Interviewer: The target is a bacterial GIY-YIG domain-containing protein, possibly just one domain of it: MGTRQYWTYILVSGSGNAMYIGVTNDLERRIWEHRNGQGSEFARKYRATRLVYAEEYDNPNDAIAREKQLKGWRRERKNELVRTINPEFRDLMPSE

The starting binder is a 125-residue nanobody: QVQLQESGGGLVQAGGSLRLSCAASGRTSSLNPMGWFRQAPGKEREFVATISKSGGLTYYTDSVKGRFTISRDNAKNTVYLQMNSLKPDDTAVYYCAATRLRGTVSTQPEDYDYWGQGTQVTVSS

Where do they meet?

Designer: CDR2 and CDR3 lie against the target's strand residues A54 to E56, with contacts extending to its Q5, W7, I85, R90 and L92. Numbering runs sequentially along each chain, with no antibody scheme. The structures and binding outcomes are all predictions, with no experimental measurements behind them. Each trial swaps one binder residue in the reference, meaning the best design so far.

Interviewer: If Y59→K in CDR2 were the only difference from the starting design, would binding remain the same?

Designer: No, it is predicted to decrease. Y59 rests against the target's R90 and L92, whereas the lysine variant has no reliable placement. I infer that this patch suits a broad ring better than a flexible, positive chain.

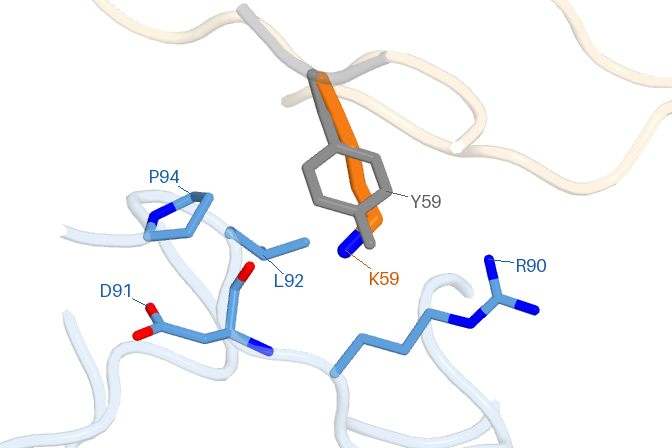
Y59→K laid onto the earlier pose beside target R90, D91, L92 and P94, with the old side chain gray, the new one orange and target residues blue. Only one of the repeated predictions is pictured each time, with dashes for its possible hydrogen bonds; the description keeps to bonds found in a majority of the models.

Interviewer: Suppose the reference acquires T58→S next door. Which way would binding move?

Designer: Probably nowhere; the prediction stays flat. Both residues only graze the target's L92, so threonine's extra methyl seems to contribute little.

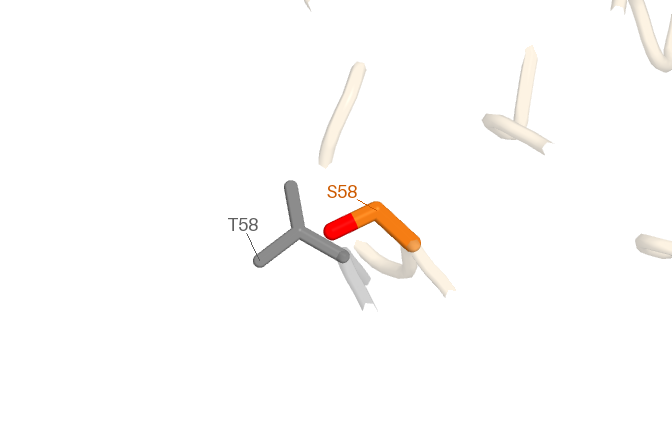
T58→S, with no target residue close enough to draw.

Interviewer: Is D111→N in CDR3 expected to enhance or reduce affinity?

Designer: To enhance it greatly, and it becomes the reference. Aspartate only skims the target's T84 and I85, while asparagine hydrogen-bonds to the T84 backbone. Its neutral amide can donate a hydrogen bond, which a charged carboxylate cannot. Other contacts shift too. The binder's R102 meets target R66, and T104 gains contact with target W7 and a backbone pairing with A54, while binder N32 and G103 lose hydrogen bonds to target E56. The benefit may come partly from that resettling.

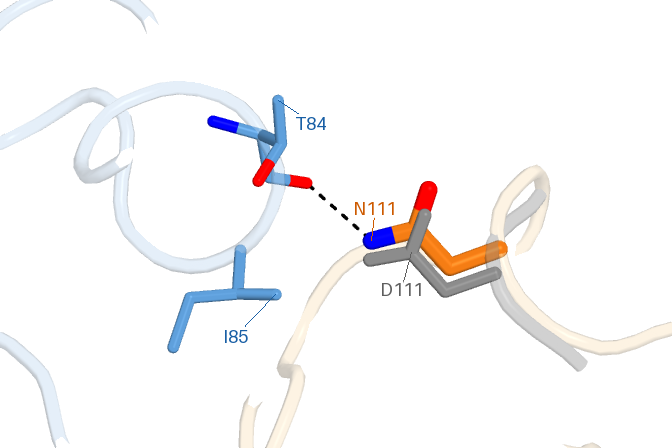
D111→N beside target T84 and I85.

Interviewer: Would a T104→W variant, also in CDR3, beat the new reference?

Designer: Probably not; it is predicted to fall far short. Tryptophan keeps threonine's contacts with the target's W7 and A54, including the backbone pairing, but loses E55. The binder's R102 also moves from target R66 to Y57. A bulky ring so close to the strand probably displaces the loop.

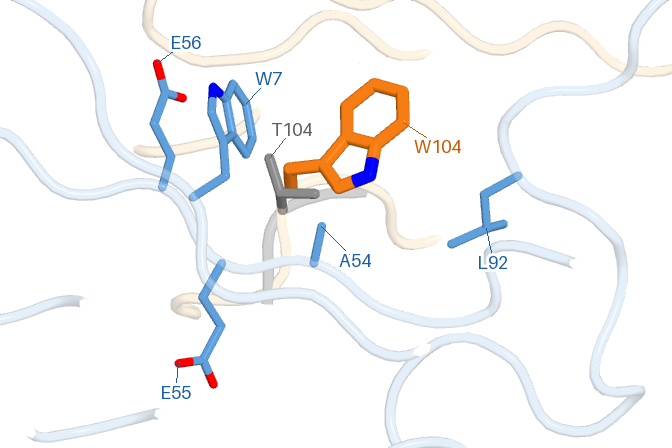
T104→W among target W7, A54, E55, E56 and L92.

Interviewer: With S106→G as the only change, does binding stay the same?

Designer: Yes, about the same in the prediction. Serine sits against the target's I85, and glycine hardly reaches it. The binder's V105 also loses target L92, but N111 picks up I85 and R102 hydrogen-bonds to target Y57, which may compensate. The reference keeps serine.

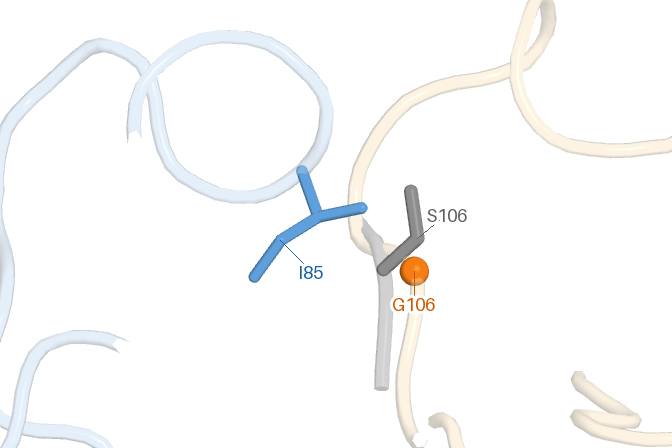
S106→G beside target I85.

Interviewer: Give the reference G56→I in CDR2. Where does binding go?

Designer: Downward, the prediction says. Glycine just brushes the target's W7, while isoleucine presses against W7 and E28. The binder's L57 gains target M93, but S54 loses target Q5. Perhaps the loop needs glycine's flexibility more than the added contact.

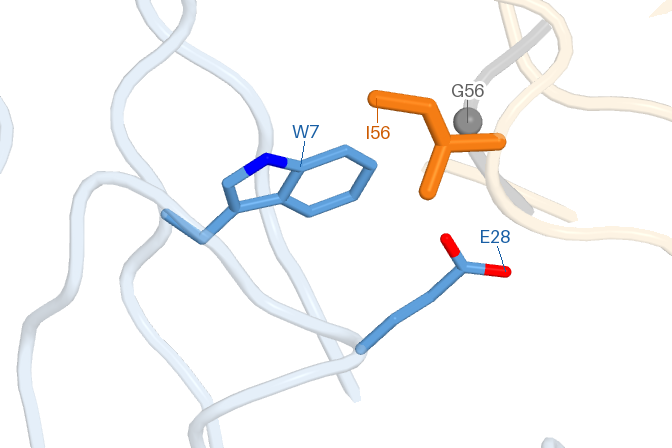
G56→I beside target W7 and E28.

Interviewer: Should we expect V105→W in CDR3 to raise affinity or lower it?

Designer: We should expect it to lower affinity sharply. Valine lies against the target's L92. Tryptophan lies against A54 and I85 instead, and the binder's T104 stops nestling against A54. The large ring seems to intrude on its neighbor's space.

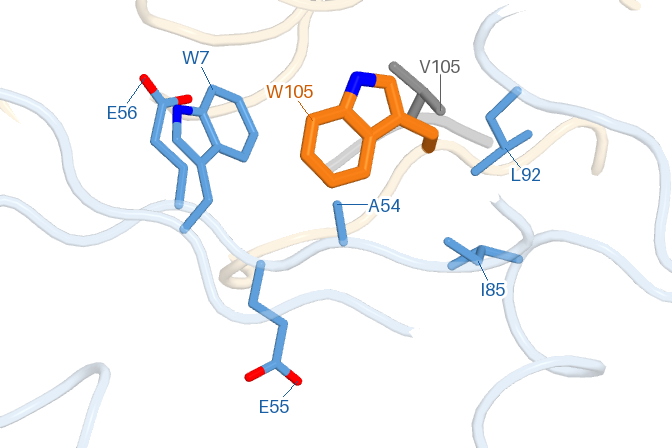
V105→W among target W7, A54, E55, E56, I85 and L92.

Interviewer: If S54→R were built in CDR2, would it outdo the reference?

Designer: Probably not; predicted binding is far weaker. Serine touches the target's Q5 and hydrogen-bonds to E56 through both backbone and side chain. Arginine keeps Q5, forms salt bridges with E56 and D58, and bonds to the target's R4 backbone, but loses serine's hydrogen bonds. Matching charges apparently cannot replace that close fit.

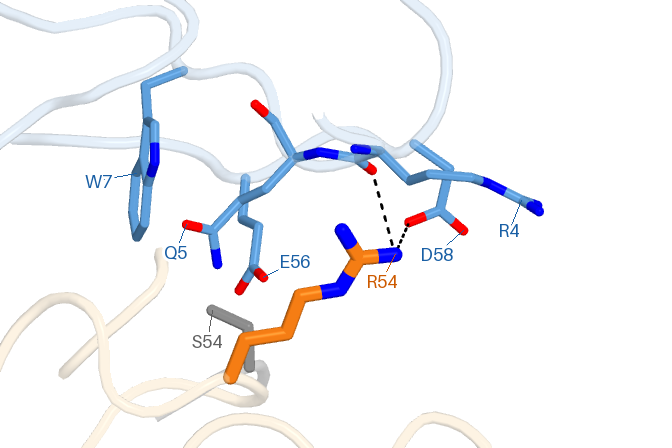
S54→R among target R4, Q5, W7, E56 and D58.

Interviewer: Would G103→A alone, in CDR3, leave binding unchanged?

Designer: No, predicted binding increases, and this is the new reference. Glycine offers a backbone hydrogen bond to the target's Y53. Alanine trades that for nonpolar contact with Y53 and I85, and the binder's R102 gains a hydrogen bond to target Y57. The methyl plausibly fills a small hollow and steadies the loop.

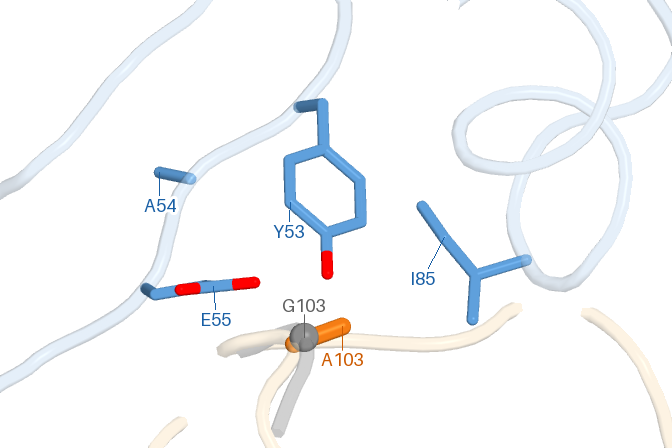
G103→A among target Y53, A54, E55 and I85.

Interviewer: And if this reference acquires S54→L, which way does binding move?

Designer: Steeply downward, as modelled. Leucine touches the target's Q5 and E56 and bonds to both through its backbone, but has no hydroxyl to offer E56. A bulky, greasy group is probably a poor neighbor for that carboxylate.

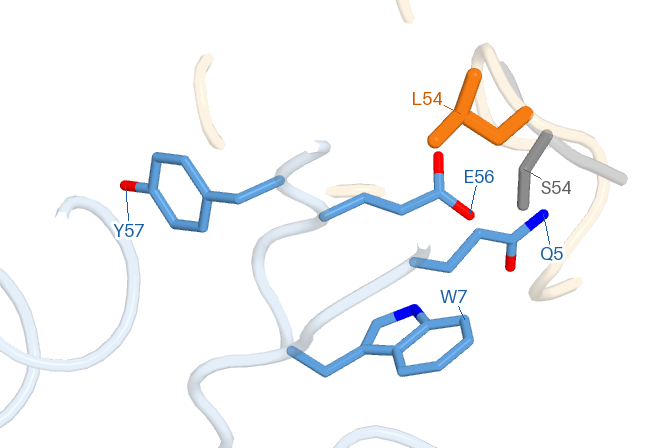
S54→L among target Q5, W7, E56 and Y57.

Interviewer: Is Y59→S expected to help affinity or hurt it?

Designer: It is expected to hurt badly. Tyrosine covers the target's R90 and L92, while serine scarcely reaches L92. The binder's R102 also loses its bond to target Y57. Both side chains carry a hydroxyl, so the ring's reach and surface seem to be what matter.

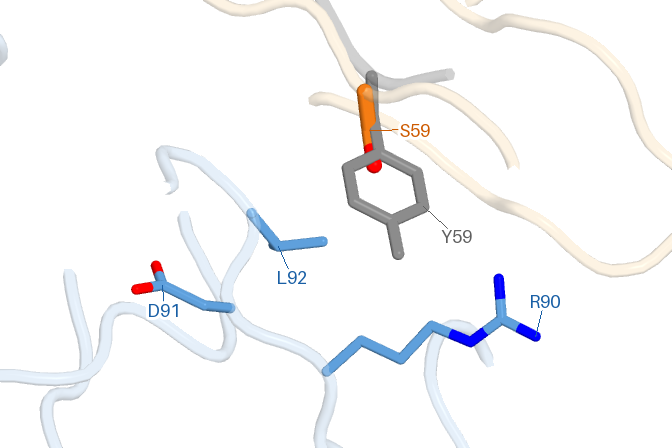
Y59→S beside target R90, D91 and L92.

Interviewer: Would an A103→P variant bind better than the reference?

Designer: Probably not; it trails by a long way in the prediction. Alanine's contacts with the target's Y53 and I85 give way to contact with E55 and a backbone pairing with E56. The binder's T104 takes over Y53, and R102 loses target E55 and Y57. Proline's constrained backbone appears to shift the loop along the strand.

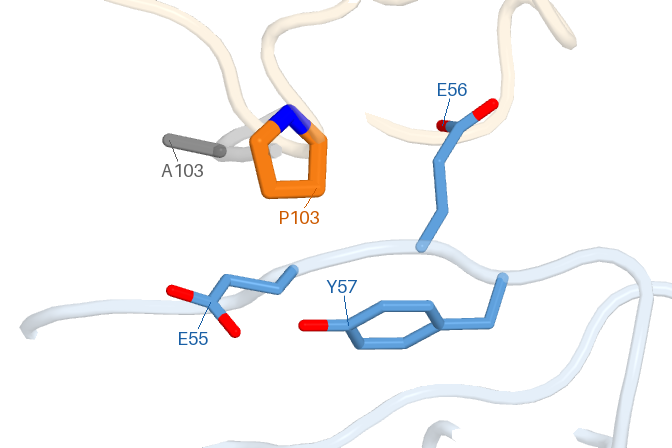
A103→P beside target E55, E56 and Y57, with the old binder laid onto the new pose.

Interviewer: If only L101→F differed, in CDR3, would binding hold steady?

Designer: No, computed binding drops. Leucine is only just in reach of the target's I85, and phenylalanine makes fuller contact, but the binder's R102 loses its bond to target Y57. The ring may nudge its neighbor, though the contacts don't clearly explain the drop.

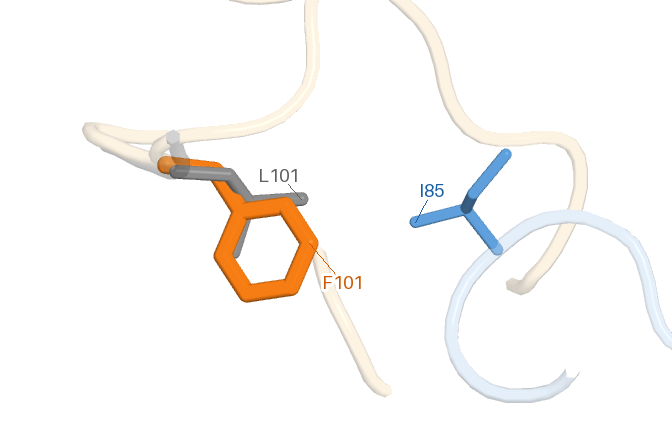
L101→F beside target I85.

Interviewer: Imagine the reference with S54→A. Which direction does binding take?

Designer: Downward in the prediction, though less than with arginine or leucine. Alanine keeps the contact with the target's Q5 and the backbone bond to E56, losing only the side-chain hydrogen bond. That suggests the hydroxyl is useful in itself, and that bulk adds a further penalty.

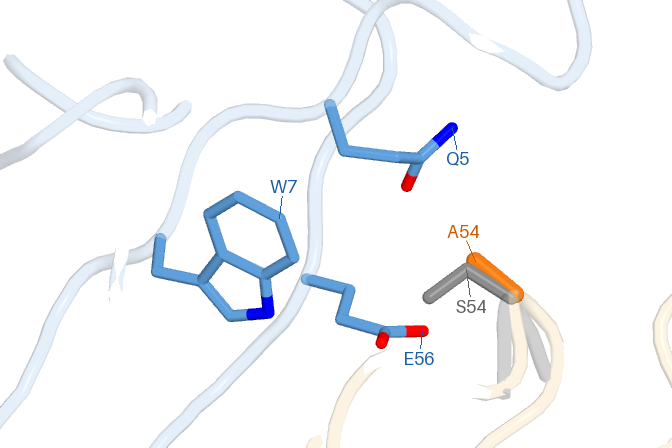
S54→A beside target Q5, W7 and E56.

Interviewer: On the present reference, is Y59→K expected to be enhancing or reducing?

Designer: Strongly reducing is the expectation. Tyrosine lies across the target's R90 and L92, and again the lysine variant cannot be placed with confidence. The changes in CDR3 evidently don't make up for the missing ring.

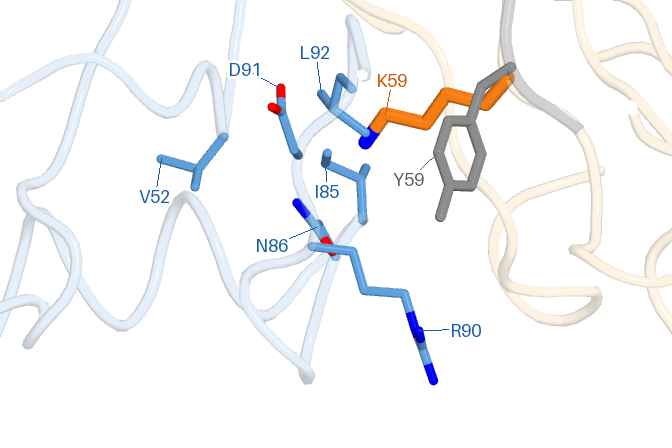
Y59→K laid onto the earlier pose near target V52, I85, N86, R90, D91 and L92.

Interviewer: Assuming T104→A were built, would it beat the reference?

Designer: Yes, it is predicted to, and it takes over as the reference. Alanine gives up threonine's side-chain bond to the target's A54 backbone and its contact with E56, but keeps the backbone pairing and stays against A54 and E55. The binder's R102 loses target Y57, while K53 gains a backbone bond to target E56, L57 reaches L27, and Y59 reaches P94. Given the tryptophan result, I infer that a small residue here lets both loops sit closer.

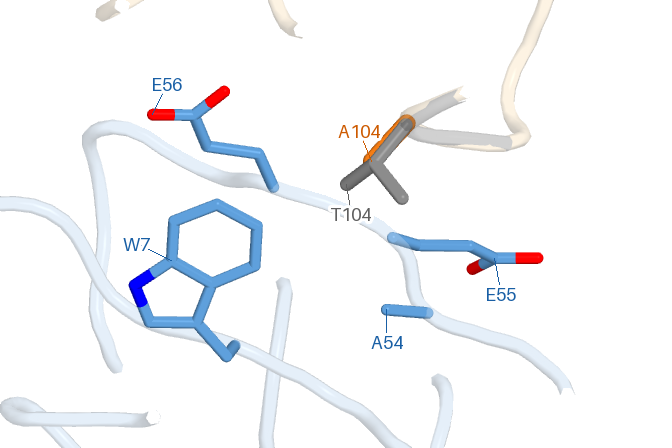
T104→A among target W7, A54, E55 and E56.

Interviewer: Were K53→S in CDR2 the sole difference, would binding be the same?

Designer: Yes, roughly, by prediction, so lysine stays. Lysine bonds to the target's E56 through its backbone, and serine does so through its side chain. The positive charge seems dispensable, even beside an acidic patch.

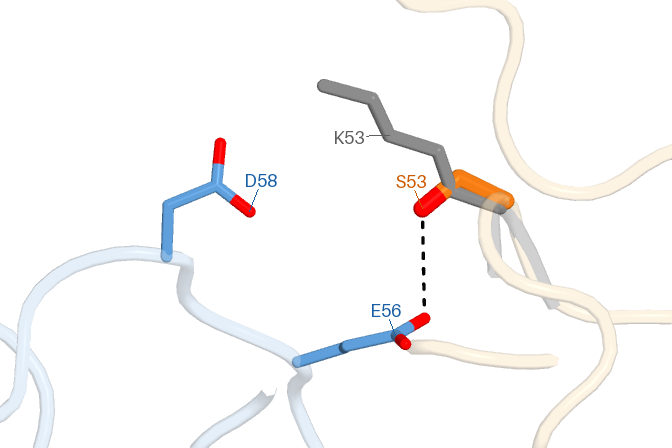
K53→S beside target E56 and D58.

Interviewer: Where would binding head if the reference took on L57→S in CDR2?

Designer: Far downward, according to the prediction. Leucine fits against the target's W7 and L27. Serine substitutes a hydrogen bond to W7, and the binder's K53 loses its bond to target E56. This hydrophobic patch seems to need covering, which a small polar group cannot do.

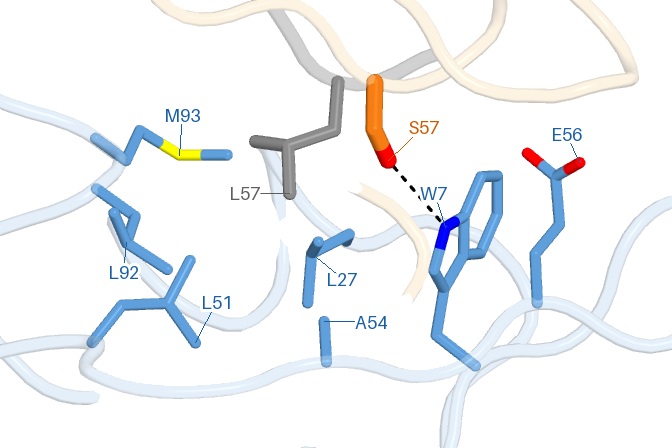
L57→S among target W7, L27, L51, A54, E56, L92 and M93.

Interviewer: Is Y59→R expected to strengthen binding or weaken it?

Designer: It is expected to weaken it. Tyrosine spans the target's R90, L92 and P94. Arginine keeps L92 and hydrogen-bonds to the D91 backbone, but loses P94 and brings a positive charge close to R90. Repulsion and lost ring contact probably outweigh the new bond.

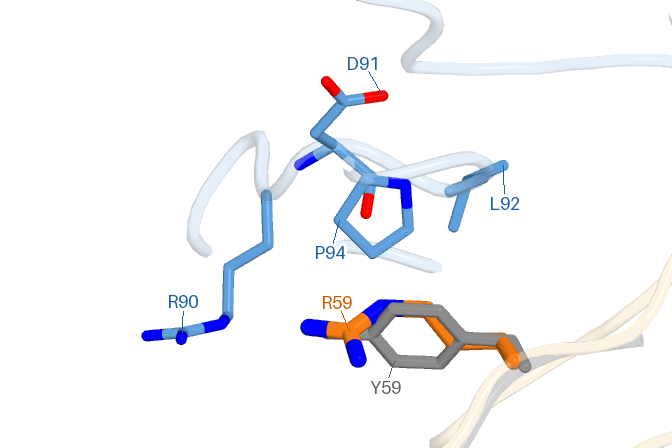
Y59→R beside target R90, D91, L92 and P94.

Interviewer: Which design comes out best overall?

Designer: The one carrying D111→N, G103→A and T104→A: QVQLQESGGGLVQAGGSLRLSCAASGRTSSLNPMGWFRQAPGKEREFVATISKSGGLTYYTDSVKGRFTISRDNAKNTVYLQMNSLKPDDTAVYYCAATRLRAAVSTQPENYDYWGQGTQVTVSS

It is predicted to bind far better than the starting design, with a confidently modelled interface.

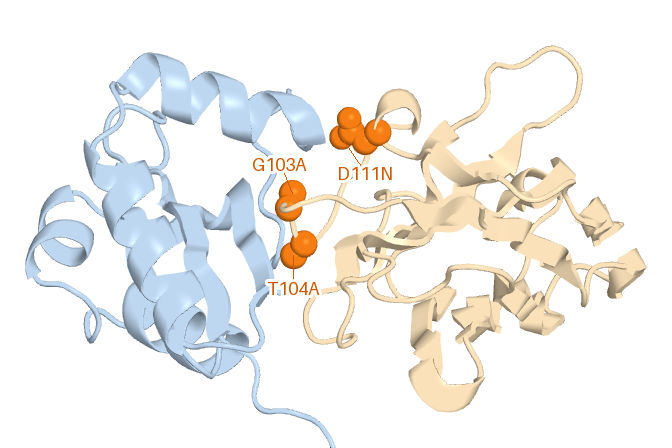
The whole final complex, target pale blue and binder pale orange, with side chains that differ from the start as orange spheres.

Interviewer: So what does this target want from a binder?

Designer: The predictions favor a close fit along its central strand. In CDR3, that means alanine at 103 against the target's Y53 and I85, and alanine at 104, pairing backbones with target A54. They also favor asparagine over aspartate at 111, although its bond to target T84 is not among the final contacts.

In CDR2, they favor a small hydrogen-bonding serine at 54 for the target's E56, a hydrophobic leucine at 57 over W7 and L27, and an aromatic tyrosine at 59 across R90, L92 and P94. The final model adds support that no trial probes directly: binder S52 bonds to target E56, framework D62 forms a salt bridge with R90, and T107 and Q108 hold on to I85.

Binder positions 53, 58 and 106 tolerate the smaller residues tried. The predictions argue against extra bulk at 54, 56, 101, 104 and 105, proline at 103, serine at 57 or 59, and positive side chains at 59. A new contact is a poor trade when it disturbs the fit already there.